# Minibinder mutations against UPF0102 protein A2Y13_09725

The target was UPF0102 protein A2Y13_09725, from Planctomycetota.

Target sequence: MRGLGRKGQELCEKFLKKQGFKLLERNFLCKTGEIDLIMAAPDGAVIFIEVKTRTTENFAEAEGAITAAKKSRMTRAAKFFVRKHRLEDFPLRSDVMIVIIGEKGKPEIRHYPSAF

Starting binder sequence: QDASLYSARERNMMYLIAAILIHRRLRERGLIPGYEEEYEDEENYDYTLDWRLFTWEQVMAVLRNA

Predicted complex (target, then binder):
């Protein structure tokens, strides 16, 4: 499961880079929380991303919404990152990406902008 | 490339992104502490690179390699 999550994040990062996004941080961890990916969108927004990786076997179990506790930790980490890099005057957004990695080849990526 | 091709907002974002990328490289090399070792109340959280000190050429070089 741990290696699957890393693969899912790498797939999401590559997917977004092909659309002109730039990676700012991966696996951002600070004292108050953590964020899977932080990207700069081509239009100037800074995007905080939760990546959920699933297989066919655990698809239903991993489909749930982001919990209030997880949202709180991500919000605190995002605020720290914004202050650290002086991004208060830029558009900010929080997205969810779901990666489904099946046995039959090409992974499926679902991107939910402004999901929280 | 020519800075005049970008709005002021675009240039500001490009400068900040370049600074973030340089900061990340320094952290990855162990030259500055990780984010977990920093506290939100530190007055000197700016001891990292100040993007206002970059030339346009430096910004473009960093972004080209991102």
């Amino acid at each position: 499961m741990r290696g699957l999550g890393r693969k899912g994040q790498e797939l999401c990062e590559k997917f977004l880079k092909k659309q002109g996004f730039k990676l700012l941080e991966r696996n951002f961890l600070c004292k108050t929380g953590e964020i899977d990916l932080i990207m700069a969108a081509p239009d100037g927004a800074v995007i905080f991303i939760e990546v959920k990786t699933r297989t066919t076997e655990n698809f239903a179990e991993a489909e749930g919404a982001i919990t209030a506790a997880k949202k709180s930790r991500m919000t605190r980490a995002a605020k720290f990152f914004v202050r650290k890099h002086r991004l208060e005057d830029f558009p900010l957004r929080s997205d969810v990406m779901i990666v489904i990695i099946g046995e039959k080849g090409k992974p499926e990526i679902r991107h939910y902008p402004s999901a929280f | 490339q020519d800075a005049s091709l970008y709005s002021a907002r675009e240039r500001n974002m490009m400068y900040l992104i370049a600074a973030i990328l340089i900061h990340r490289r320094l952290r990855e090399r162990g030259l500055i502490p990780g984010y977990e070792e920093e506290y939100e109340d530190e007055e000197n959280y700016d001891y990292t690179l100040d993007w206002r000190l970059f030339t346009w050429e430096q910004v473009m070089a960093v972004l080209r390699n991102a």

All structures and binding outcomes here were predicted by computation, and none came from an assay.

## 1. N12I, M13Y, I20Y, H23Q

These mutations lay in the binder's first helix, where N12 had touched target F90, M13 target G44 and F90, I20 target L24, F81 and H85, and H23 target H85. The variant's predicted affinity sank below that of the reference, meaning the best design so far, here the starting binder. No reliable pose emerged. The tyrosines may have been too bulky for this largely hydrophobic patch, though no mutation was tested alone.

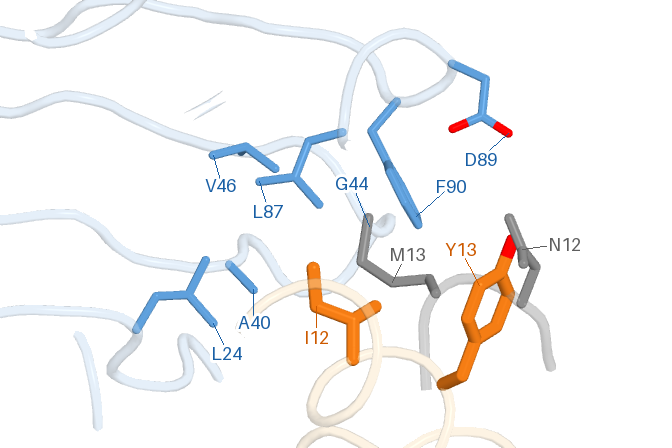
M13Y and N12I near target G44, L87 and F90, with old side chains gray, new ones orange and target residues blue. In every panel, a dashed line is a polar contact in that particular model; the description keeps to bonds found in a majority of the models.

## 2. L16D, R24V

In the first helix, L16 had rested against target L87 and F90, while R24 had hydrogen-bonded to the backbone of target L24. Once L16D and R24V were made, recognition of the target was predicted to deteriorate, and both were dropped. The binder could not be placed with confidence. Aspartate probably suited the nonpolar contact poorly, and valine's side chain could not donate a hydrogen bond.

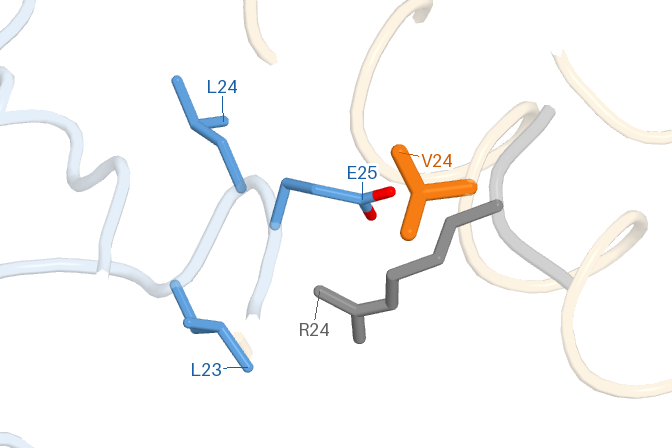
R24V beside target L23, L24 and E25.

## 3. R24L, E36D

This design replaced binder R24, the partner of the target L24 backbone, and shortened loop residue E36, which had lain against target L29 and C30. The pair went down as a large predicted regression from the reference. With no dependable pose, the cause was uncertain, but leucine lacked arginine's hydrogen-bonding group and aspartate may have had too little reach.

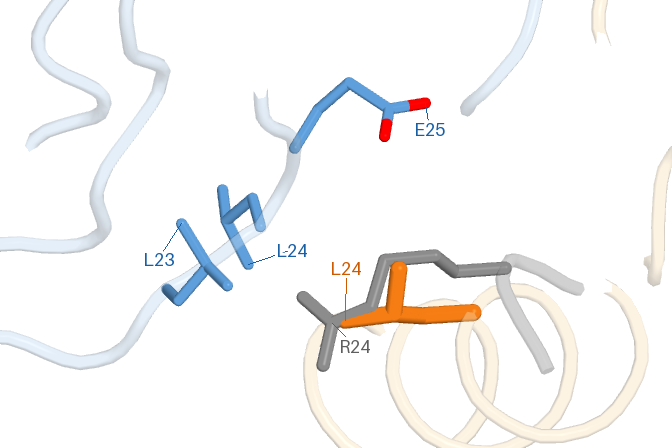
R24L beside target L23, L24 and E25.

## 4. Y39D, Y45I, Y47E, D50H

In the binder's loop, Y39 had contacted target K31 and Y45 target K84. Y47 had only grazed K84, and D50 had no consistent partner. With these mutations in place, the binder was predicted to outbind the reference, and it became the new one.

Binder E47 formed a salt bridge with target K84, I45 moved onto target R86, and D39 brushed target K31 and F80. Helix packing also changed, as I17 gained target F90 and N12 lost it. Trading tyrosines for acids plausibly suited this basic surface, although no single mutation could be credited.

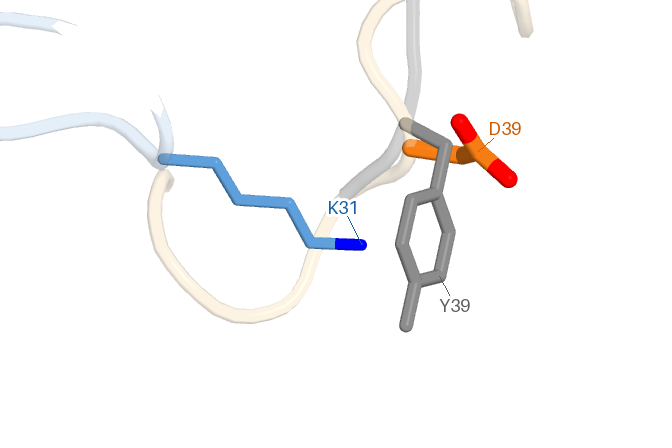
Y39D beside target K31.

## 5. I17V, E28Q, E36M, L63V

In the first helix, I17 had packed against target L24 and F90, and E28 had skimmed target R26. Loop residue E36 had touched target L29 and C30, while L63 in the second helix had met target K22 through packing and a backbone hydrogen bond. In short, much worse binding was predicted, and the reference stood. The pose was unresolved. The smaller valines may have weakened packing, and removing acids may have reduced attraction to basic target residues.

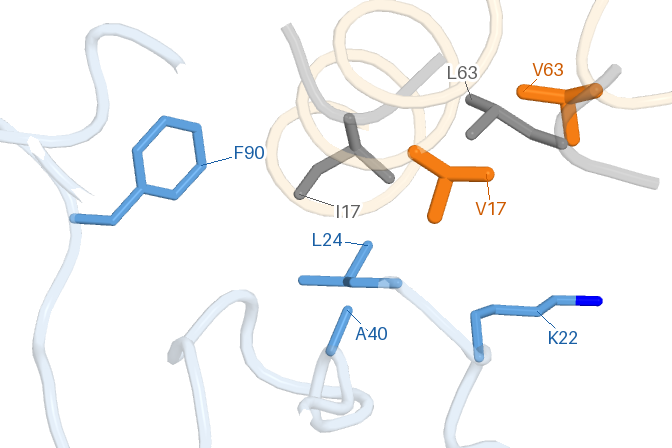
I17V and L63V with target K22, L24, A40 and F90.

## 6. M13W, I17F

Binder M13 and I17, a helical turn apart, had shared target F90, with I17 also touching target L24. The doubly aromatic variant's computed affinity fell far below that of the reference. No convincing complex was obtained. The rigid rings were perhaps too large for the space between the helix and the target.

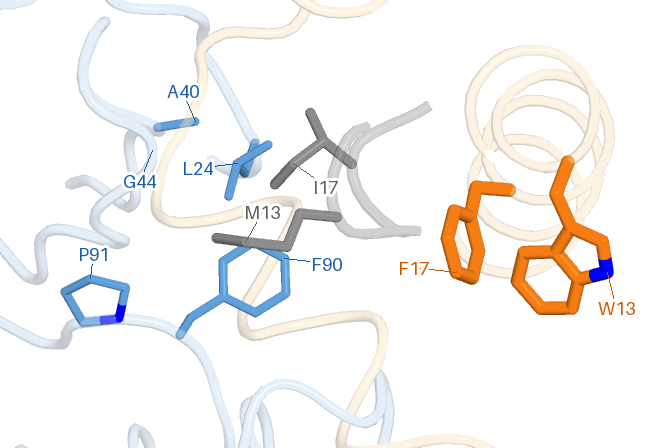
M13W and I17F, laid onto the earlier design's pose, near target L24, A40 and F90.

## 7. L21I, E38M

Helix residue L21 had touched target L24, and loop residue E38 had formed a salt bridge with target K84. When L21I and E38M were made, modelled recognition improved, and this design became the reference.

Binder I21 kept the contact with target L24, and M38 lay against target K84, probably along the lysine's hydrocarbon stem. Binder R27 gained a salt bridge with target E25, while E47 lost its bridge to K84. Packing thus seemed a workable substitute for charge pairing at that lysine, though either mutation could have supplied the gain.

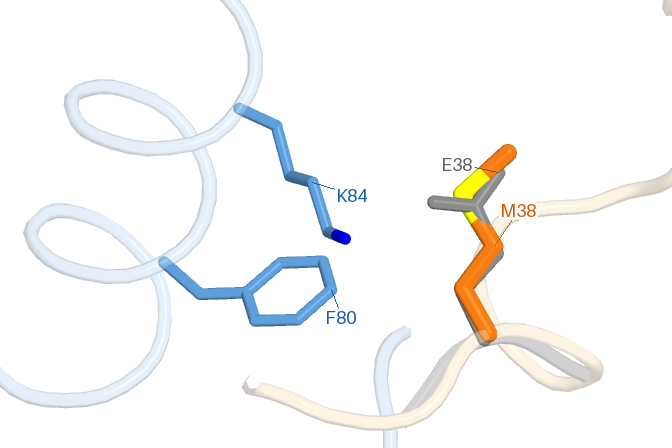
E38M beside target F80 and K84.

## 8. L16K, I17L, E28D

Along the first helix, L16 had contacted target F90, I17 had sat among target L24, A40 and F90, and E28 had paired with target R26. The prediction for these mutations was a steep regression from the reference. No trustworthy pose was found. A lysine charge in the hydrophobic patch was a plausible cause, though the altered branching at 17 and shorter acid at 28 may have contributed.

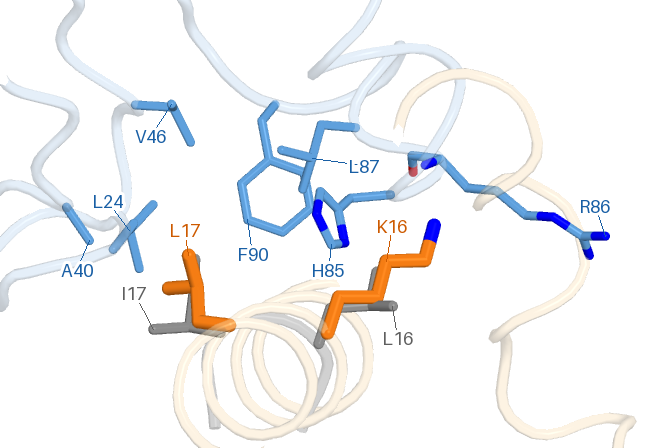
I17L and L16K, laid onto the earlier design's pose, near target L24, A40, L87 and F90.

## 9. I21L, E40Q

This design restored leucine at binder position 21, where isoleucine had touched target L24, and neutralized loop residue E40, which had rested on target T32 and F80. With both in place, the binder was expected to underperform the reference.

Binder Q40 kept the same partners, but L21 made no lasting contact. I17 lost target L24 and A40, although H23 gained target H85. Together with design 7, this suggested that isoleucine at 21 helped seat the helix, without excluding a cost from the lost charge.

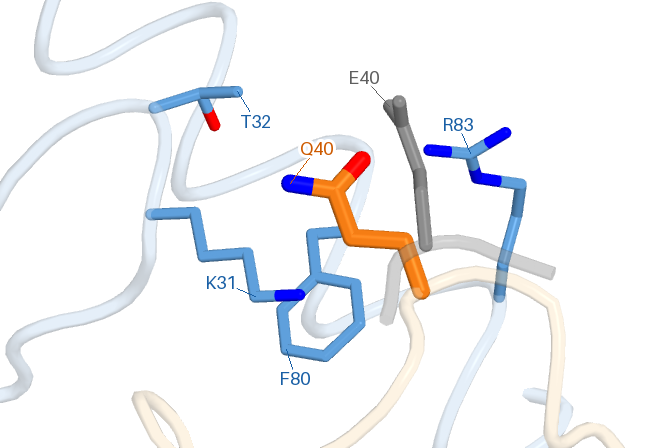
E40Q among target K31, T32, F80 and R83.

## 10. I17E, E42P, N44D, E47D

Binder I17 had packed against target L24, A40 and F90. In the loop, E42 had grazed target K84, N44 had leaned on it, and E47 had touched target K84 and H85, hydrogen-bonding to the latter's backbone. The short version was worse predicted binding, so none was kept.

The pose shifted, with E17 against target K22 and L24, P42 against target R83, and D47 bridged to target R86. Binder I21 lost target L24. A charge at 17 may have displaced the helix, but the loop mutations could also have moved it.

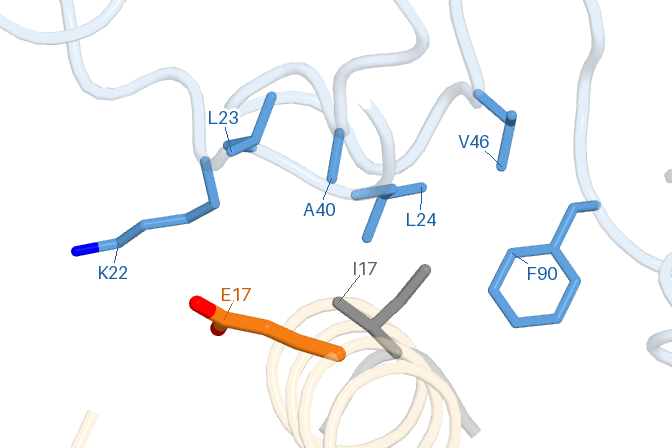
I17E near target K22, L24, A40 and F90.

## 11. R27K, L63F

Binder R27 in the first helix had formed a salt bridge with target E25, and the L63 backbone in the second had hydrogen-bonded to target K22. The variant's modelled affinity dropped below that of the reference. Both interactions survived, but binder Y35 lost its hydrogen bond to target E25 and its packing against E25 and H85. Arginine's broader head group may have organized this cluster in a way lysine could not, though L63F was not ruled out.

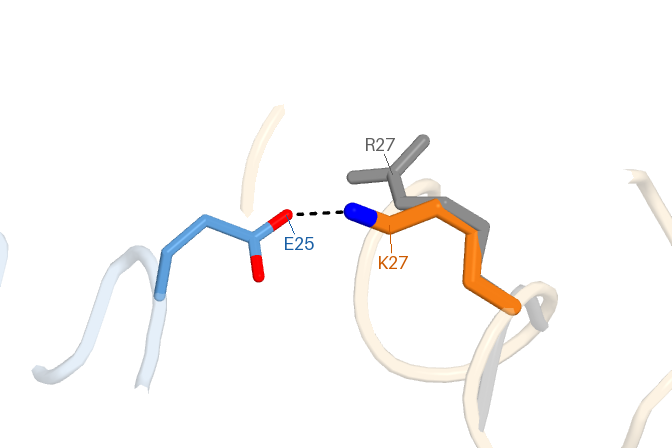
R27K beside target E25.

## 12. L16I, I17M, D39E, L63P

Binder L16 had touched target F90, and I17 target L24, A40 and F90. Loop residue D39 had paired with target K31, and the L63 backbone had bonded to target K22. Once these mutations were made, predicted recognition deteriorated sharply relative to the reference. The binder's placement was left uncertain. Proline, which lacks a backbone amide hydrogen, may have disrupted the second helix, and the reshaped side chains at 16 and 17 may have fitted poorly.

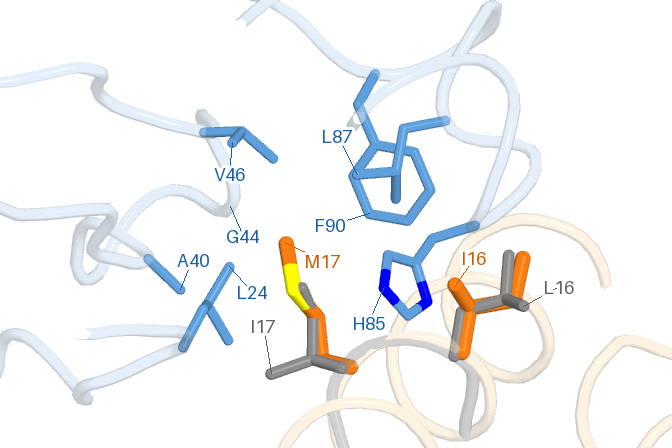
I17M and L16I near target L24, A40, L87 and F90.

## 13. E28D, E36I

Helix residue E28 had formed a salt bridge with target R26, and loop residue E36 had touched target L29. This design registered as a computed regression from the reference. Binder D28 scarcely reached R26, and I36 had no stable partner. Nearby, Y35 lost packing against target E25 and H85, and M38 against target K84. Aspartate was probably too short for the bridge, and the change at 36 may have unsettled the adjoining loop.

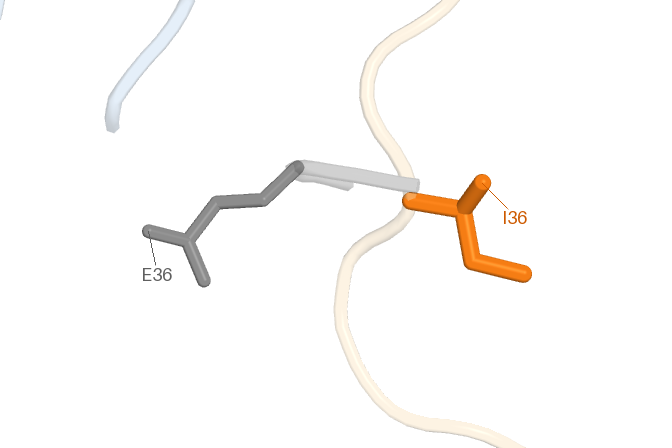
E36I, with the old binder laid onto the new pose and no target residue close enough to draw.

## 14. A8E, R9A, D46P

Early in the first helix, A8 had no regular target contact and R9 had only brushed target D89. Loop residue D46 also lacked a partner. With these mutations in place, the binder was predicted to outbind the reference by a wide margin, and it took over that role.

Binder E8 and P46 made no steady contacts, and A9 just reached target D43. Elsewhere, N12 gained target F90, M13 target A40 and I17 target K22, while I17 left target L24 and F90, and I20 left target L87. The new side chains' own contacts did not explain the gain. Removing arginine may have let the helix settle differently.

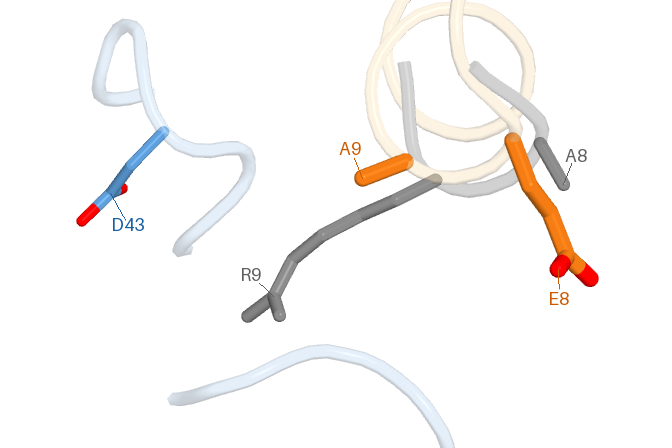
R9A and A8E near target D43, with the old binder laid onto the new pose.

## 15. A9R, I22V, A61E

Arginine returned at binder position 9, where alanine had grazed target D43. Neither I22 in the first helix nor A61 in the second had held a target contact. In brief, predicted binding was much worse than the reference's.

Binder R9 only skimmed target D89, and the pose shifted. N12 lost target F90, M13 target A40 and I17 target K22. This reversal of design 14's gains pointed toward arginine, although the other mutations could have affected the binder's fold.

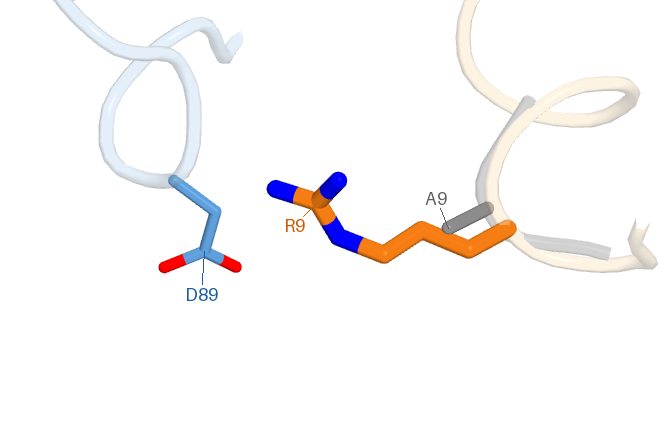
A9R near target D89, with the old binder laid onto the new pose.

## 16. A9R, G34S, N44G

Binder A9, lightly touching target D43, was mutated along with two loop residues: G34, which had no steady partner, and N44, which had hydrogen-bonded to target K84. The variant's predicted affinity sank far below that of the reference.

Binder R9 hardly touched target D89, and G44 made only glancing contact with K84. N12 and M13 again lost target F90 and A40, respectively. Arginine probably disturbed the helix, and the missing hydrogen bond may have added to the cost.

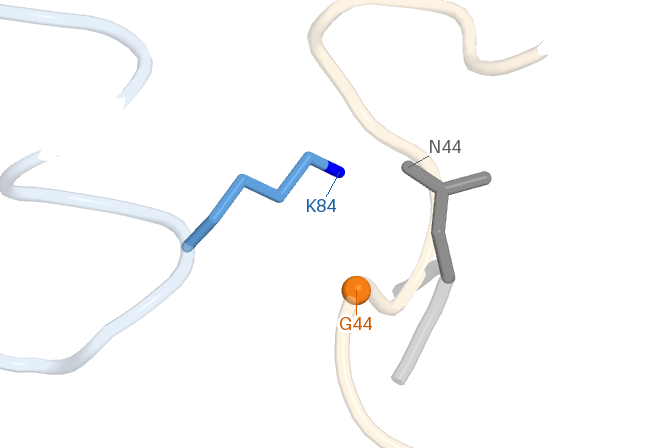
N44G beside target K84.

## 17. A9R, L16A, E47K

Binder A9 had brushed target D43, L16 had packed against target L87 and F90, and loop residue E47 had bridged to target R86. When all were mutated, computed recognition deteriorated greatly, and the reference was retained.

In a shifted pose, R9 grazed target P91 and A16 kept only target F90. K47 lay against target R86 and hydrogen-bonded to the target R83 backbone. Reduced hydrophobic bulk and a reversed charge plausibly compounded the effect of arginine.

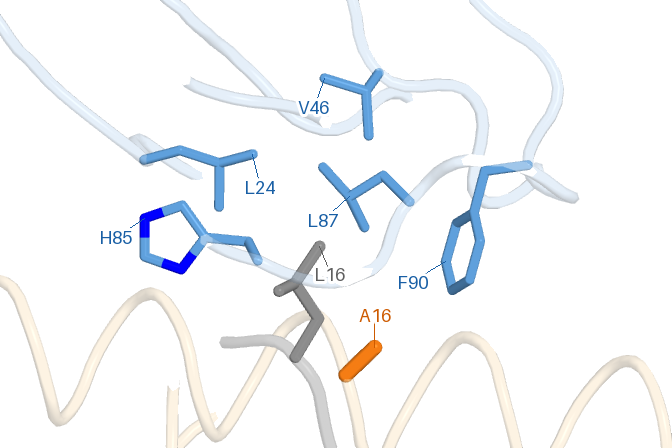
L16A near target H85, L87 and F90.

## 18. A9R, Q58E

This design changed binder A9, which had lightly touched target D43, and Q58, a second-helix residue with no consistent partner. It went down as a large predicted regression from the reference.

Neither new residue held a target contact, yet the pose shifted, and N12, M13 and I17 lost the same partners as in design 15. A9R was never tested alone, but similar losses with different companions made it the likeliest cause.

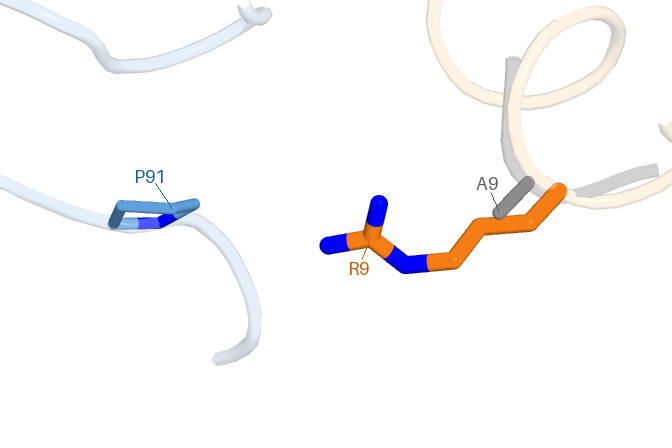
A9R near target P91, with the old binder laid onto the new pose.

## 19. I20G, R27Q, E42G

In the first helix, I20 had sat against target L24 and H85, and R27 had paired with target E25. The backbone of loop residue E42 had hydrogen-bonded to target K84. With these mutations in place, the binder was predicted to underperform the reference severely.

It adopted a different pose, in which G20 scarcely met target F90 and neither Q27 nor G42 had a stable partner. Losing a hydrophobic anchor and a salt bridge probably both mattered, and glycine may also have destabilized the helix.

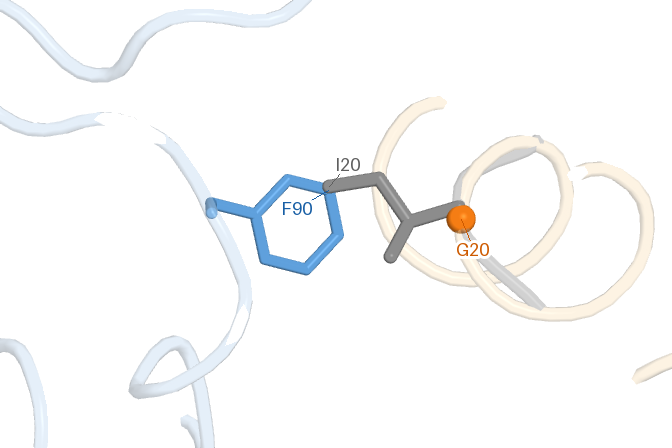
I20G near target F90, with the old binder laid onto the new pose.

## The best design and what the predictions favored

Design 14 was the best overall, with far better predicted binding than the start. It carried A8E, R9A, L21I, E38M, Y39D, Y45I, D46P, Y47E and D50H.

Final binder sequence: QDASLYSEAERNMMYLIAAIIIHRRLRERGLIPGYEEMDEDEENIPETLHWRLFTWEQVMAVLRNA

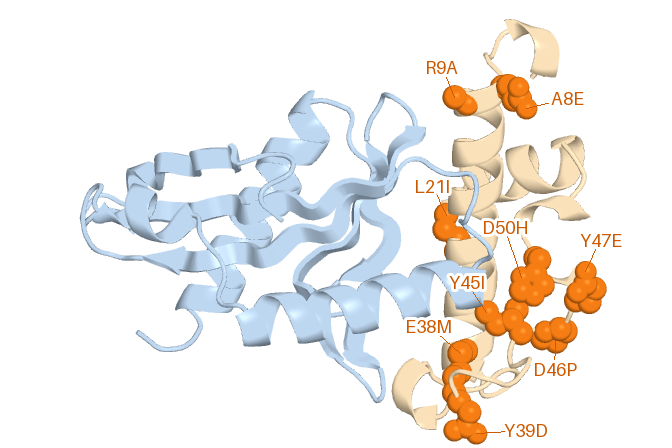
The whole final complex, with the target pale blue, the binder pale orange and side chains that differ from the start as orange spheres.

The predictions favored a first helix with medium-sized nonpolar side chains at M13, L16, I17 and I20, covering the patch around target L24, A40, H85, L87 and F90. Binder N12 and H23 flanked these, with alanine preferred at 9 and isoleucine at 21. Binder R24, R27 and Y35 held target E25 through salt bridges and a hydrogen bond.

In the loop, they favored acids facing basic residues, with D39 at target K31 and E43 and E47 at target R86. Nonpolar M38 and I45 packed against target K84, W51 covered target F90, and R52 paired with target D89.

Because mutations came in groups, the things to avoid remained inferences. On the binder, these were arginine at 9, aromatic rings at 13, 17 or 20, charged or reshaped side chains at 16 and 17, glycine at 20, and replacement of R24, R27, E28 or E36.